# A minibinder and its interface with a cyclic nucleotide-binding domain

The target is a cyclic nucleotide-binding domain-containing protein from Alphaproteobacteria.

Target sequence: MMNAIDMSVFARSAGTNVTFPAGATIFRQDDLPDNMYVVQSGTIEMIINGKVVDLCGPKEAFGFLSVIDGEPRTATARAREASEVSVIDPQRFRFMVSEIPHFAEYIMSAMAHRIRGMKEAI

Starting binder: MTERERVLNELEELLVKAPGMELEDVLSRLQEIQQSLKEKGNKDEDLKRFVRSFIAVFEFFIEIENK

Backbone model:
Amino acid sequence: MMNAIDMSVFARSAGTNVTFPAGATIFRQDDLPDNMYVVQSGTIEMIINGKVVDLCGPKEAFGFLSVIDGEPRTATARAREASEVSVIDPQRFRFMVSEIPHFAEYIMSAMAHRIRGMKEAI
Amino acid sequence: MTERERVLNELEELLVKAPGMELEDVLSRLQEIQQSLKEKGNKDEDLKRFVRSFIAVFEFFIEIENK
């Protein structure tokens, strides 16, 4: 039914789907952790100390670091344009990690994207 | 090249190599990077937090693999 590498399809069915208008804040840097998110449409900015350090587009995940380490958000997430995201709570996230083949690769790709954004932020 | 740029480049290279590495070796390398920042008295708190998050991610991957 669901293919092994299509994280966004699984997240849409397993999570709660929410839309954000352009400019809306999903969470702020230093907030206590709650959920992780998968972008279904639109563009989410990751902002550290006022600087955009990364962009997340469709099929990309954000907010997962805090779910993994339990520490406050490292960045602010803000919709650059009208966006739809799937909201995944920590229990559901751990379930998805255990059941979706190649999920580690998906997370590594998201981390690499984040690094490239941080290199561009002065 | 700044220390920030050097660490970010090393993290990126490590992620490119990670699929062909043992997870424990990746974690060990990350811990070396973290230790280097501590020894140099690095004051870039965002960078140090980011390295710590990488460590947590690979600890998590090892946990999942062992289950």
């Amino acid at each position: 039914m669901m293919n092994a590498i299509d994280m966004s399809v699984f997240a849409r069915s397993a999570g709660t789907n929410v839309t954000f208008p352009a400019g809306a804040t999903i969470f702020r840097q230093d907030d206590l952790p709650d959920n992780m998110y998968v972008v279904q449409s639109g563009t989410i900015e990751m902002i550290i100390n006022g600087k955009v350090v990364d962009l997340c587009g469709p099929k990309e995940a954000f907010g997962f670091l805090s779910v993994i380490d339990g520490e406050p958000r490292t960045a602010t997430a803000r919709a650059r344009e009208a966006s739809e995201v799937s909201v995944i709570d920590p229990q559901r996230f751990r379930f998805m990690v255990s059941e979706i083949p190649h999920f580690a690769e998906y997370i590594m790709s998201a981390m690499a994207h984040r690094i490239r954004g941080m290199k561009e932020a002065i | 090249m700044t220390e920030r740029e050097r660490v970010l480049n090393e993290l990126e290279e490590l992620l490119v190599k990670a699929p062909g590495m043992e997870l424990e070796d990746v974690l060990s390398r990350l811990q070396e990077i973290q230790q280097s920042l501590k020894e140099k008295g690095n004051k870039d708190e965002d960078l140090k937090r980011f390295v710590r998050s990488f460590i947590a991610v690979f600890e998590f991957f090892i946990e999942i693999e062992n289950k």

All structures and binding outcomes here are computed, so they are plausible guesses rather than measurements.

## Helix 1 and the binder's C-terminal end

Round 1 makes the mutations E12W and F61H. Binder E12 forms salt bridges with target R116 and K119 and touches I115; binder F61 rests on target A104, I107 and M108. Against the starting design, our first incumbent, the variant is predicted to be a far weaker binder. No reliable complex emerges. Lost charge pairing and lost hydrophobic contact could each be responsible.

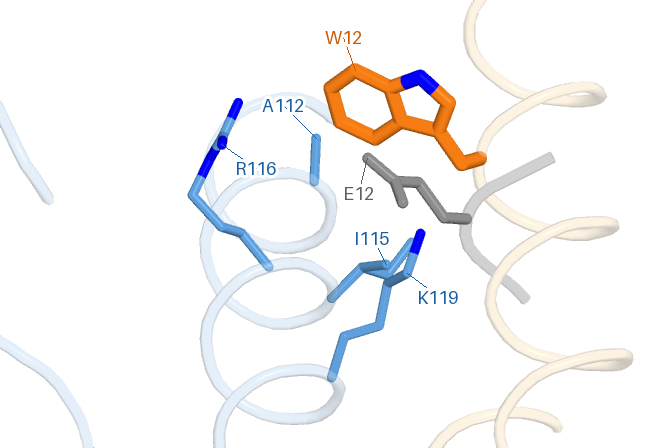
E12W beside target A112, I115, R116 and K119, with the old side chain gray, the new one orange and target residues blue. Here and below, any dashes link polar atoms that lie close in one sampled model; a bond that most other predictions lack is treated as absent in the text.

Round 2 makes L15V and K67Q. Binder L15 lies against target M111, A112 and I115, while the terminal K67 has no steady partner. The resulting binder is expected to grip more firmly, and becomes the incumbent. V15 shifts to target M108, Q67 grazes target R94, and binder R49 gains a salt bridge to target E71 and a hydrogen bond to the P72 backbone. The binder may have settled differently, through either mutation.

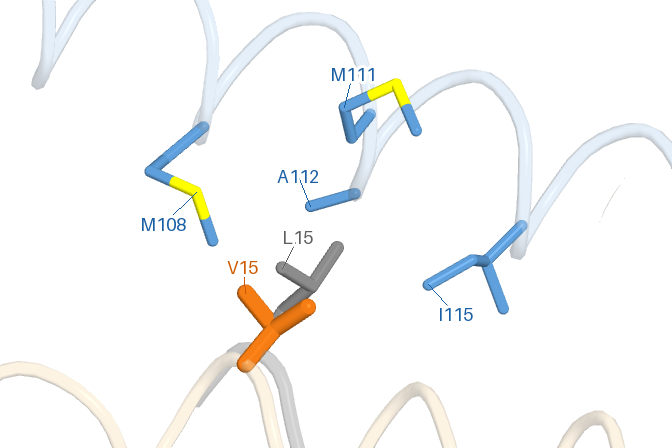
L15V with target M108, M111, A112 and I115.

Round 3 makes R4A, where the arginine hydrogen-bonds to the backbone of target M118. Predicted binding is judged about equivalent, and the incumbent stays. A4 only brushes target I122, suggesting that this hydrogen bond contributes little.

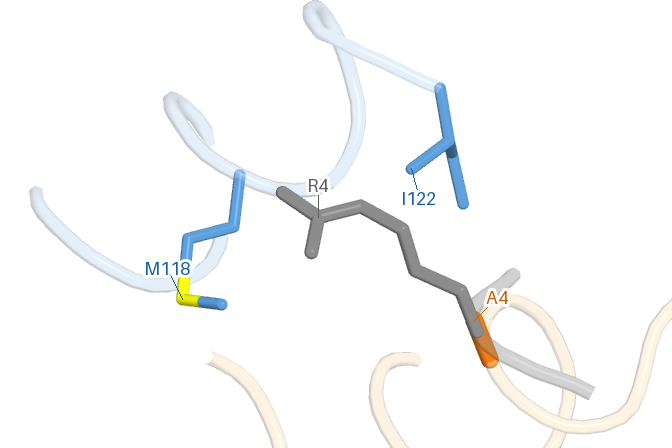
R4A with target M118 and I122.

## Helix 3 against target M111 to M118

Round 4 makes D46E and F50V. Binder D46 skims target M118, and F50 covers target M111, R114, I115 and M118. The pair is predicted to strengthen binding and is kept. Both new residues contact M118, while binder E12 and V57 regain target I115 and M111, respectively. Position 50 itself loses contacts, so local packing does not readily explain the gain.

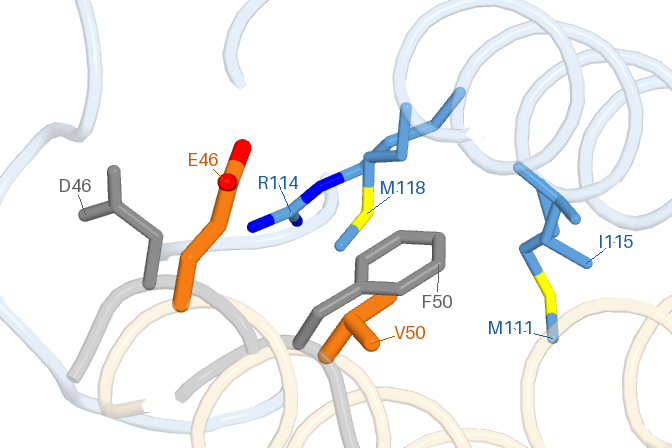
F50V and D46E with target M111, R114, I115 and M118.

Round 5 makes F54Y, at a ring that sits on target M111 and I115. Modelled binding improves over the incumbent, and Y54 is carried forward. It keeps both contacts, reaches target L65 and hydrogen-bonds to the M111 backbone. Tyrosine probably suits this site because it preserves the ring's packing while its hydroxyl finds a partner.

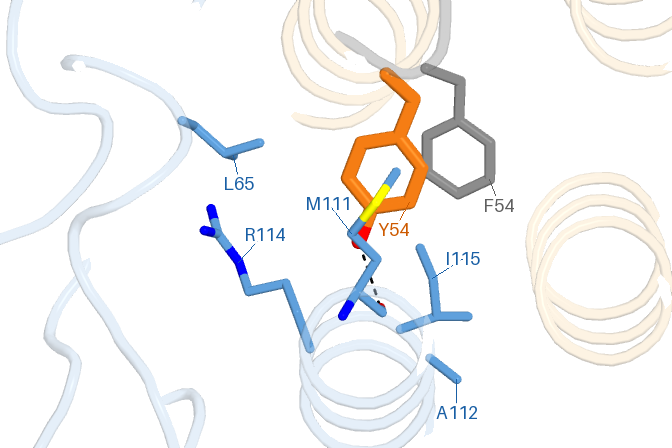
F54Y with target L65, M111, A112, R114 and I115.

## Hydrophobic contacts along helices 1 and 3

Round 6 makes L8W and I64Y. L8, in helix 1, meets target I115, M118 and K119; I64, in helix 3, meets target R94, V97 and S98. Relative to the incumbent, computed binding deteriorates, and both are dropped. W8 adds target I122, but Y64 retains only R94, and binder R52 loses its salt bridge to target E71. Either ring may be too bulky.

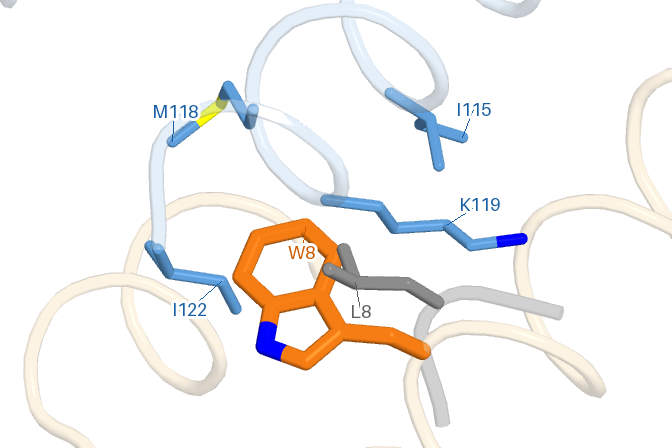
L8W with target I115, M118, K119 and I122.

Round 7 makes L8K, replacing the same leucine on target I115, M118 and K119. This variant is predicted to be a far weaker binder than the incumbent. It cannot be placed on the target with confidence. Lysine presumably puts a charge against nonpolar side chains, close to the already positive K119.

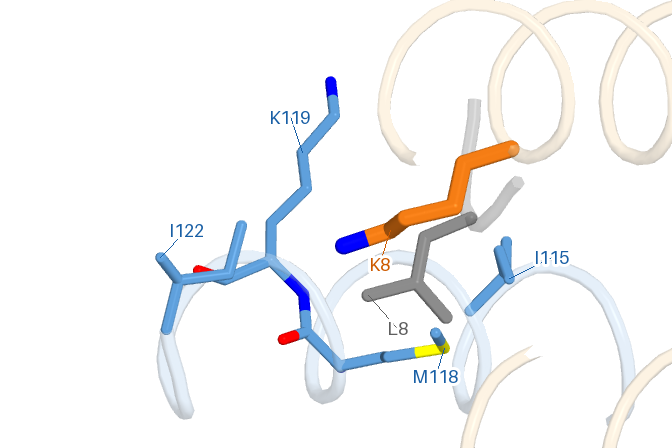
L8K with target I115, M118, K119 and I122.

Round 8 makes V15I, E46Y and V50F. V15 touches target M108 and A112, E46 grazes target I48, and V50 meets target M118. Together the mutations yield a binder expected to grip more firmly, the new incumbent. I15 spans target M111, A112 and I115; the restored F50 covers target R114, I115 and M118; Y46 just reaches target Q29. Fuller packing around I115 is a plausible cause, though no mutation is isolated.

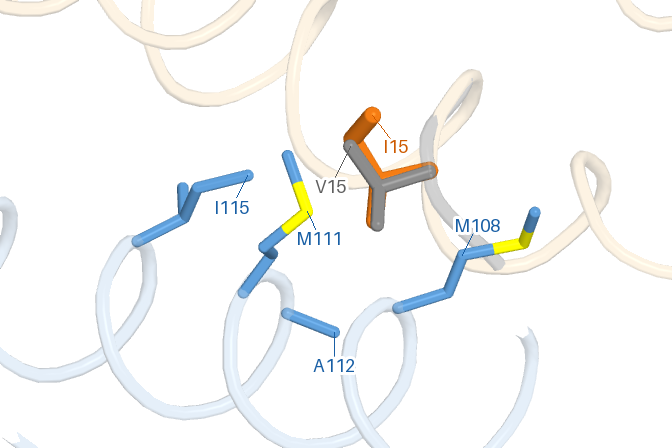
V15I with target M108, M111, A112 and I115.

Round 9 makes Y46T and F61Y. Y46 brushes target Q29, while F61 nestles among target V97, A104, I107 and M108. Predicted binding is judged worse than the incumbent's. T46 skims target I48 and M118; Y61 hydrogen-bonds to the backbone of target A104 but loses I107. The bond may not repay the disturbed packing, although the two mutations are confounded.

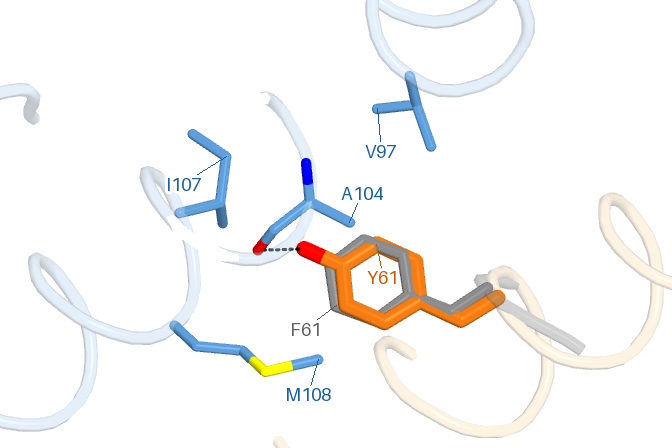
F61Y with target V97, A104, I107 and M108.

Round 10 makes A18F, P19W and F50W. In helix 1, A18 grazes target M108 and P19 rests on target E105 and M108; F50 covers target R114, I115 and M118. The trio is predicted to weaken binding greatly. F18 engages M108, W19 keeps only E105, and W50 trades I115 for target L65. Binder I15 loses target M111 and I115, so the added bulk may pry the central contacts apart.

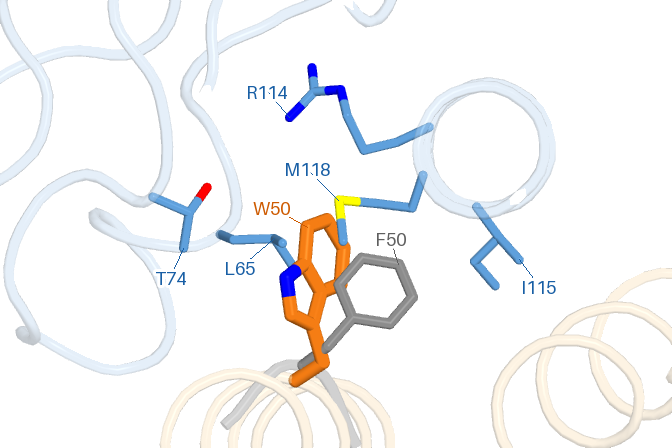
F50W with target L65, T74, R114, I115 and M118.

## The two ends of the interface

Round 11 makes F61Y alone, at the ring contacting target V97, A104, I107 and M108. Modelled binding deteriorates sharply versus the incumbent. Again Y61 bonds to the A104 backbone and loses I107. The hydroxyl that helps at binder position 54 apparently does not fit this nonpolar pocket. The milder loss in round 9 hints that Y46T compensates somewhat.

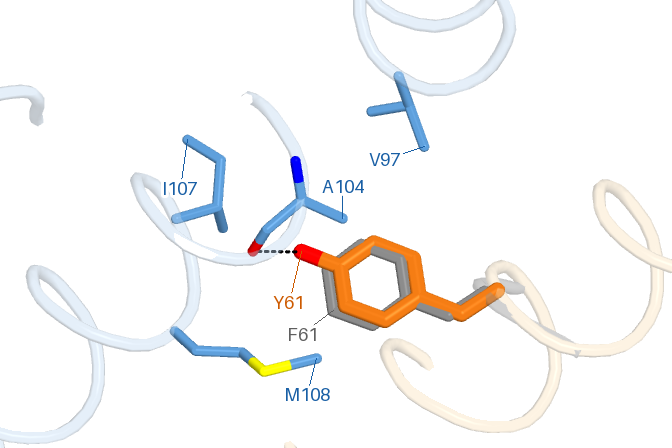
F61Y with target V97, A104, I107 and M108.

Round 12 makes I64Y alone, where isoleucine lies on target R94, V97 and S98. Relative to the incumbent, computed binding falls steeply. Y64 keeps only S98, and binder E12, P19 and R49 each lose some packing. A long ring seems unable to sit where the compact, branched side chain does.

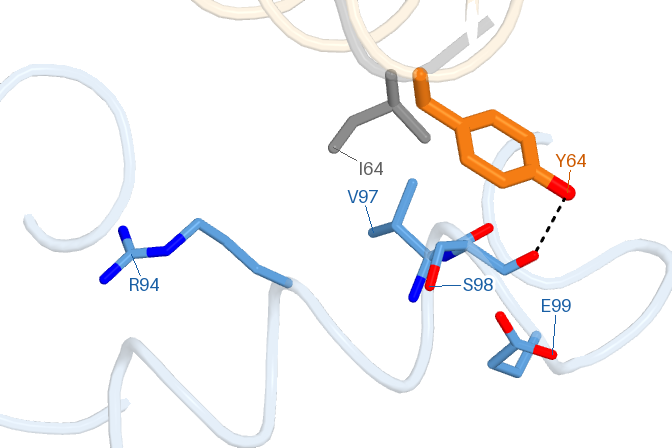
I64Y with target R94, V97, S98 and E99.

Round 13 makes R4G. The arginine bonds to the target's M118 backbone and leans on I122. The variant is predicted to be a roughly equivalent binder, so the incumbent stays. G4 scarcely reaches I122, which binder L8 now contacts. As with alanine, the arginine appears dispensable.

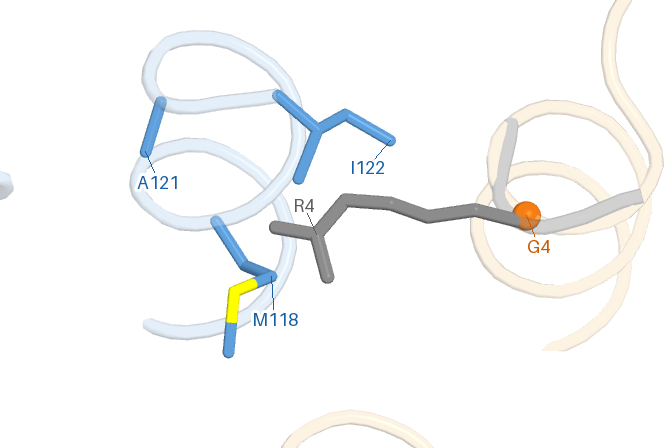
R4G with target M118, A121 and I122.

## The surface around target A104 to I115

Round 14 makes Y46Q, A56M and F61V. Y46 grazes target Q29, A56 touches target D69, and F61 occupies the target's V97, A104, I107 and M108 pocket. This binder is expected to grip far less firmly than the incumbent. Q46 meets target M118 and M56 adds target I68, but V61 retains only A104. An underfilled pocket is a likely cause, though F61V is not tested alone.

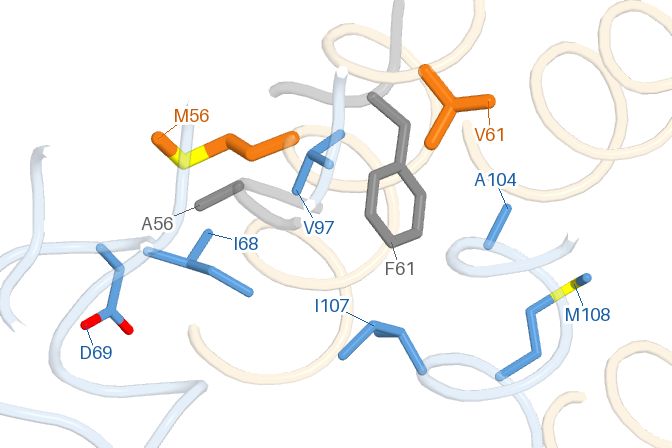
F61V and A56M with target I68, D69, V97, A104, I107 and M108.

Round 15 makes V57W, replacing a helix 3 valine that touches target I68 and M111. Predicted binding is judged far worse than the incumbent's. W57 adds target V97, A104, I107 and M108, yet binder I15 loses target A112 and I115, and P19 loses target E105. Tryptophan probably acts as a wedge, gaining contacts at the expense of helix 1.

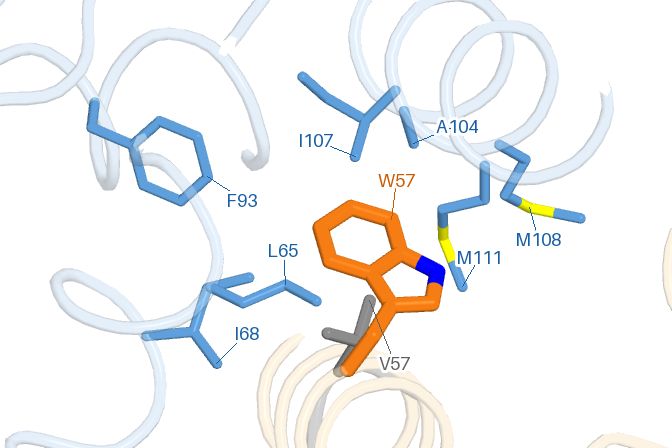
V57W with target L65, I68, F93, A104, I107, M108 and M111.

Round 16 makes E5H and I15M in helix 1. E5 rests on target I122, and I15 on target M111, A112 and I115. The pair is predicted to weaken binding. H5 merely brushes target K119, while M15 keeps isoleucine's partners. The lost I122 contact or the cost of ordering a flexible methionine could account for this.

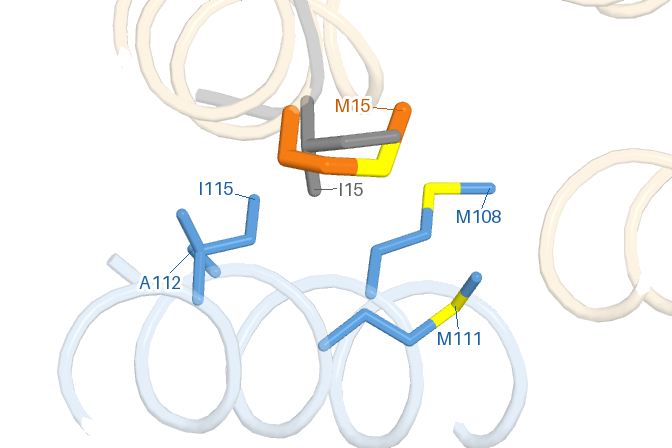
I15M with target M108, M111, A112 and I115.

## The whole interface

The best design is the incumbent from round 8. It differs from the start by L15I, D46Y, F54Y and K67Q, and is predicted to bind far better, with a confidently modelled interface.

Final binder: MTERERVLNELEELIVKAPGMELEDVLSRLQEIQQSLKEKGNKDEYLKRFVRSYIAVFEFFIEIENQ

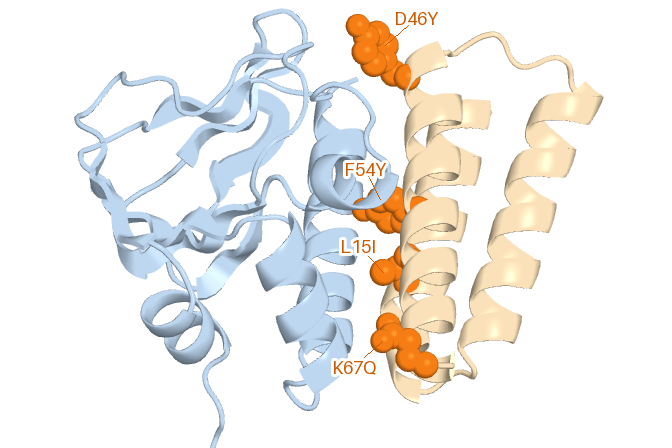
The final complex, with the target pale blue, the binder pale orange and side chains that differ from the start as orange spheres.

The predictions favor a closely fitted hydrophobic face against the target helix running through A104 to M118. On binder helix 1, that means aliphatic L8 and I15, flanked by an acidic E12 paired with target R116 and K119. On helix 3, it means a tyrosine at 54 that bonds to the target backbone, a small V57, an unsubstituted phenyl ring at 61 and a compact I64. The best design has phenylalanine at 50, though valine also appears in an improved variant. Binder position 4 is tolerant, and the preferences at 46 and 67 remain unresolved.

The predictions disfavor lysine at binder position 8, large rings at 57 or 64, and a hydroxyl or, probably, a smaller side chain at 61. Extra contacts appear to offer little when they displace the packing around target I107, M111 and I115.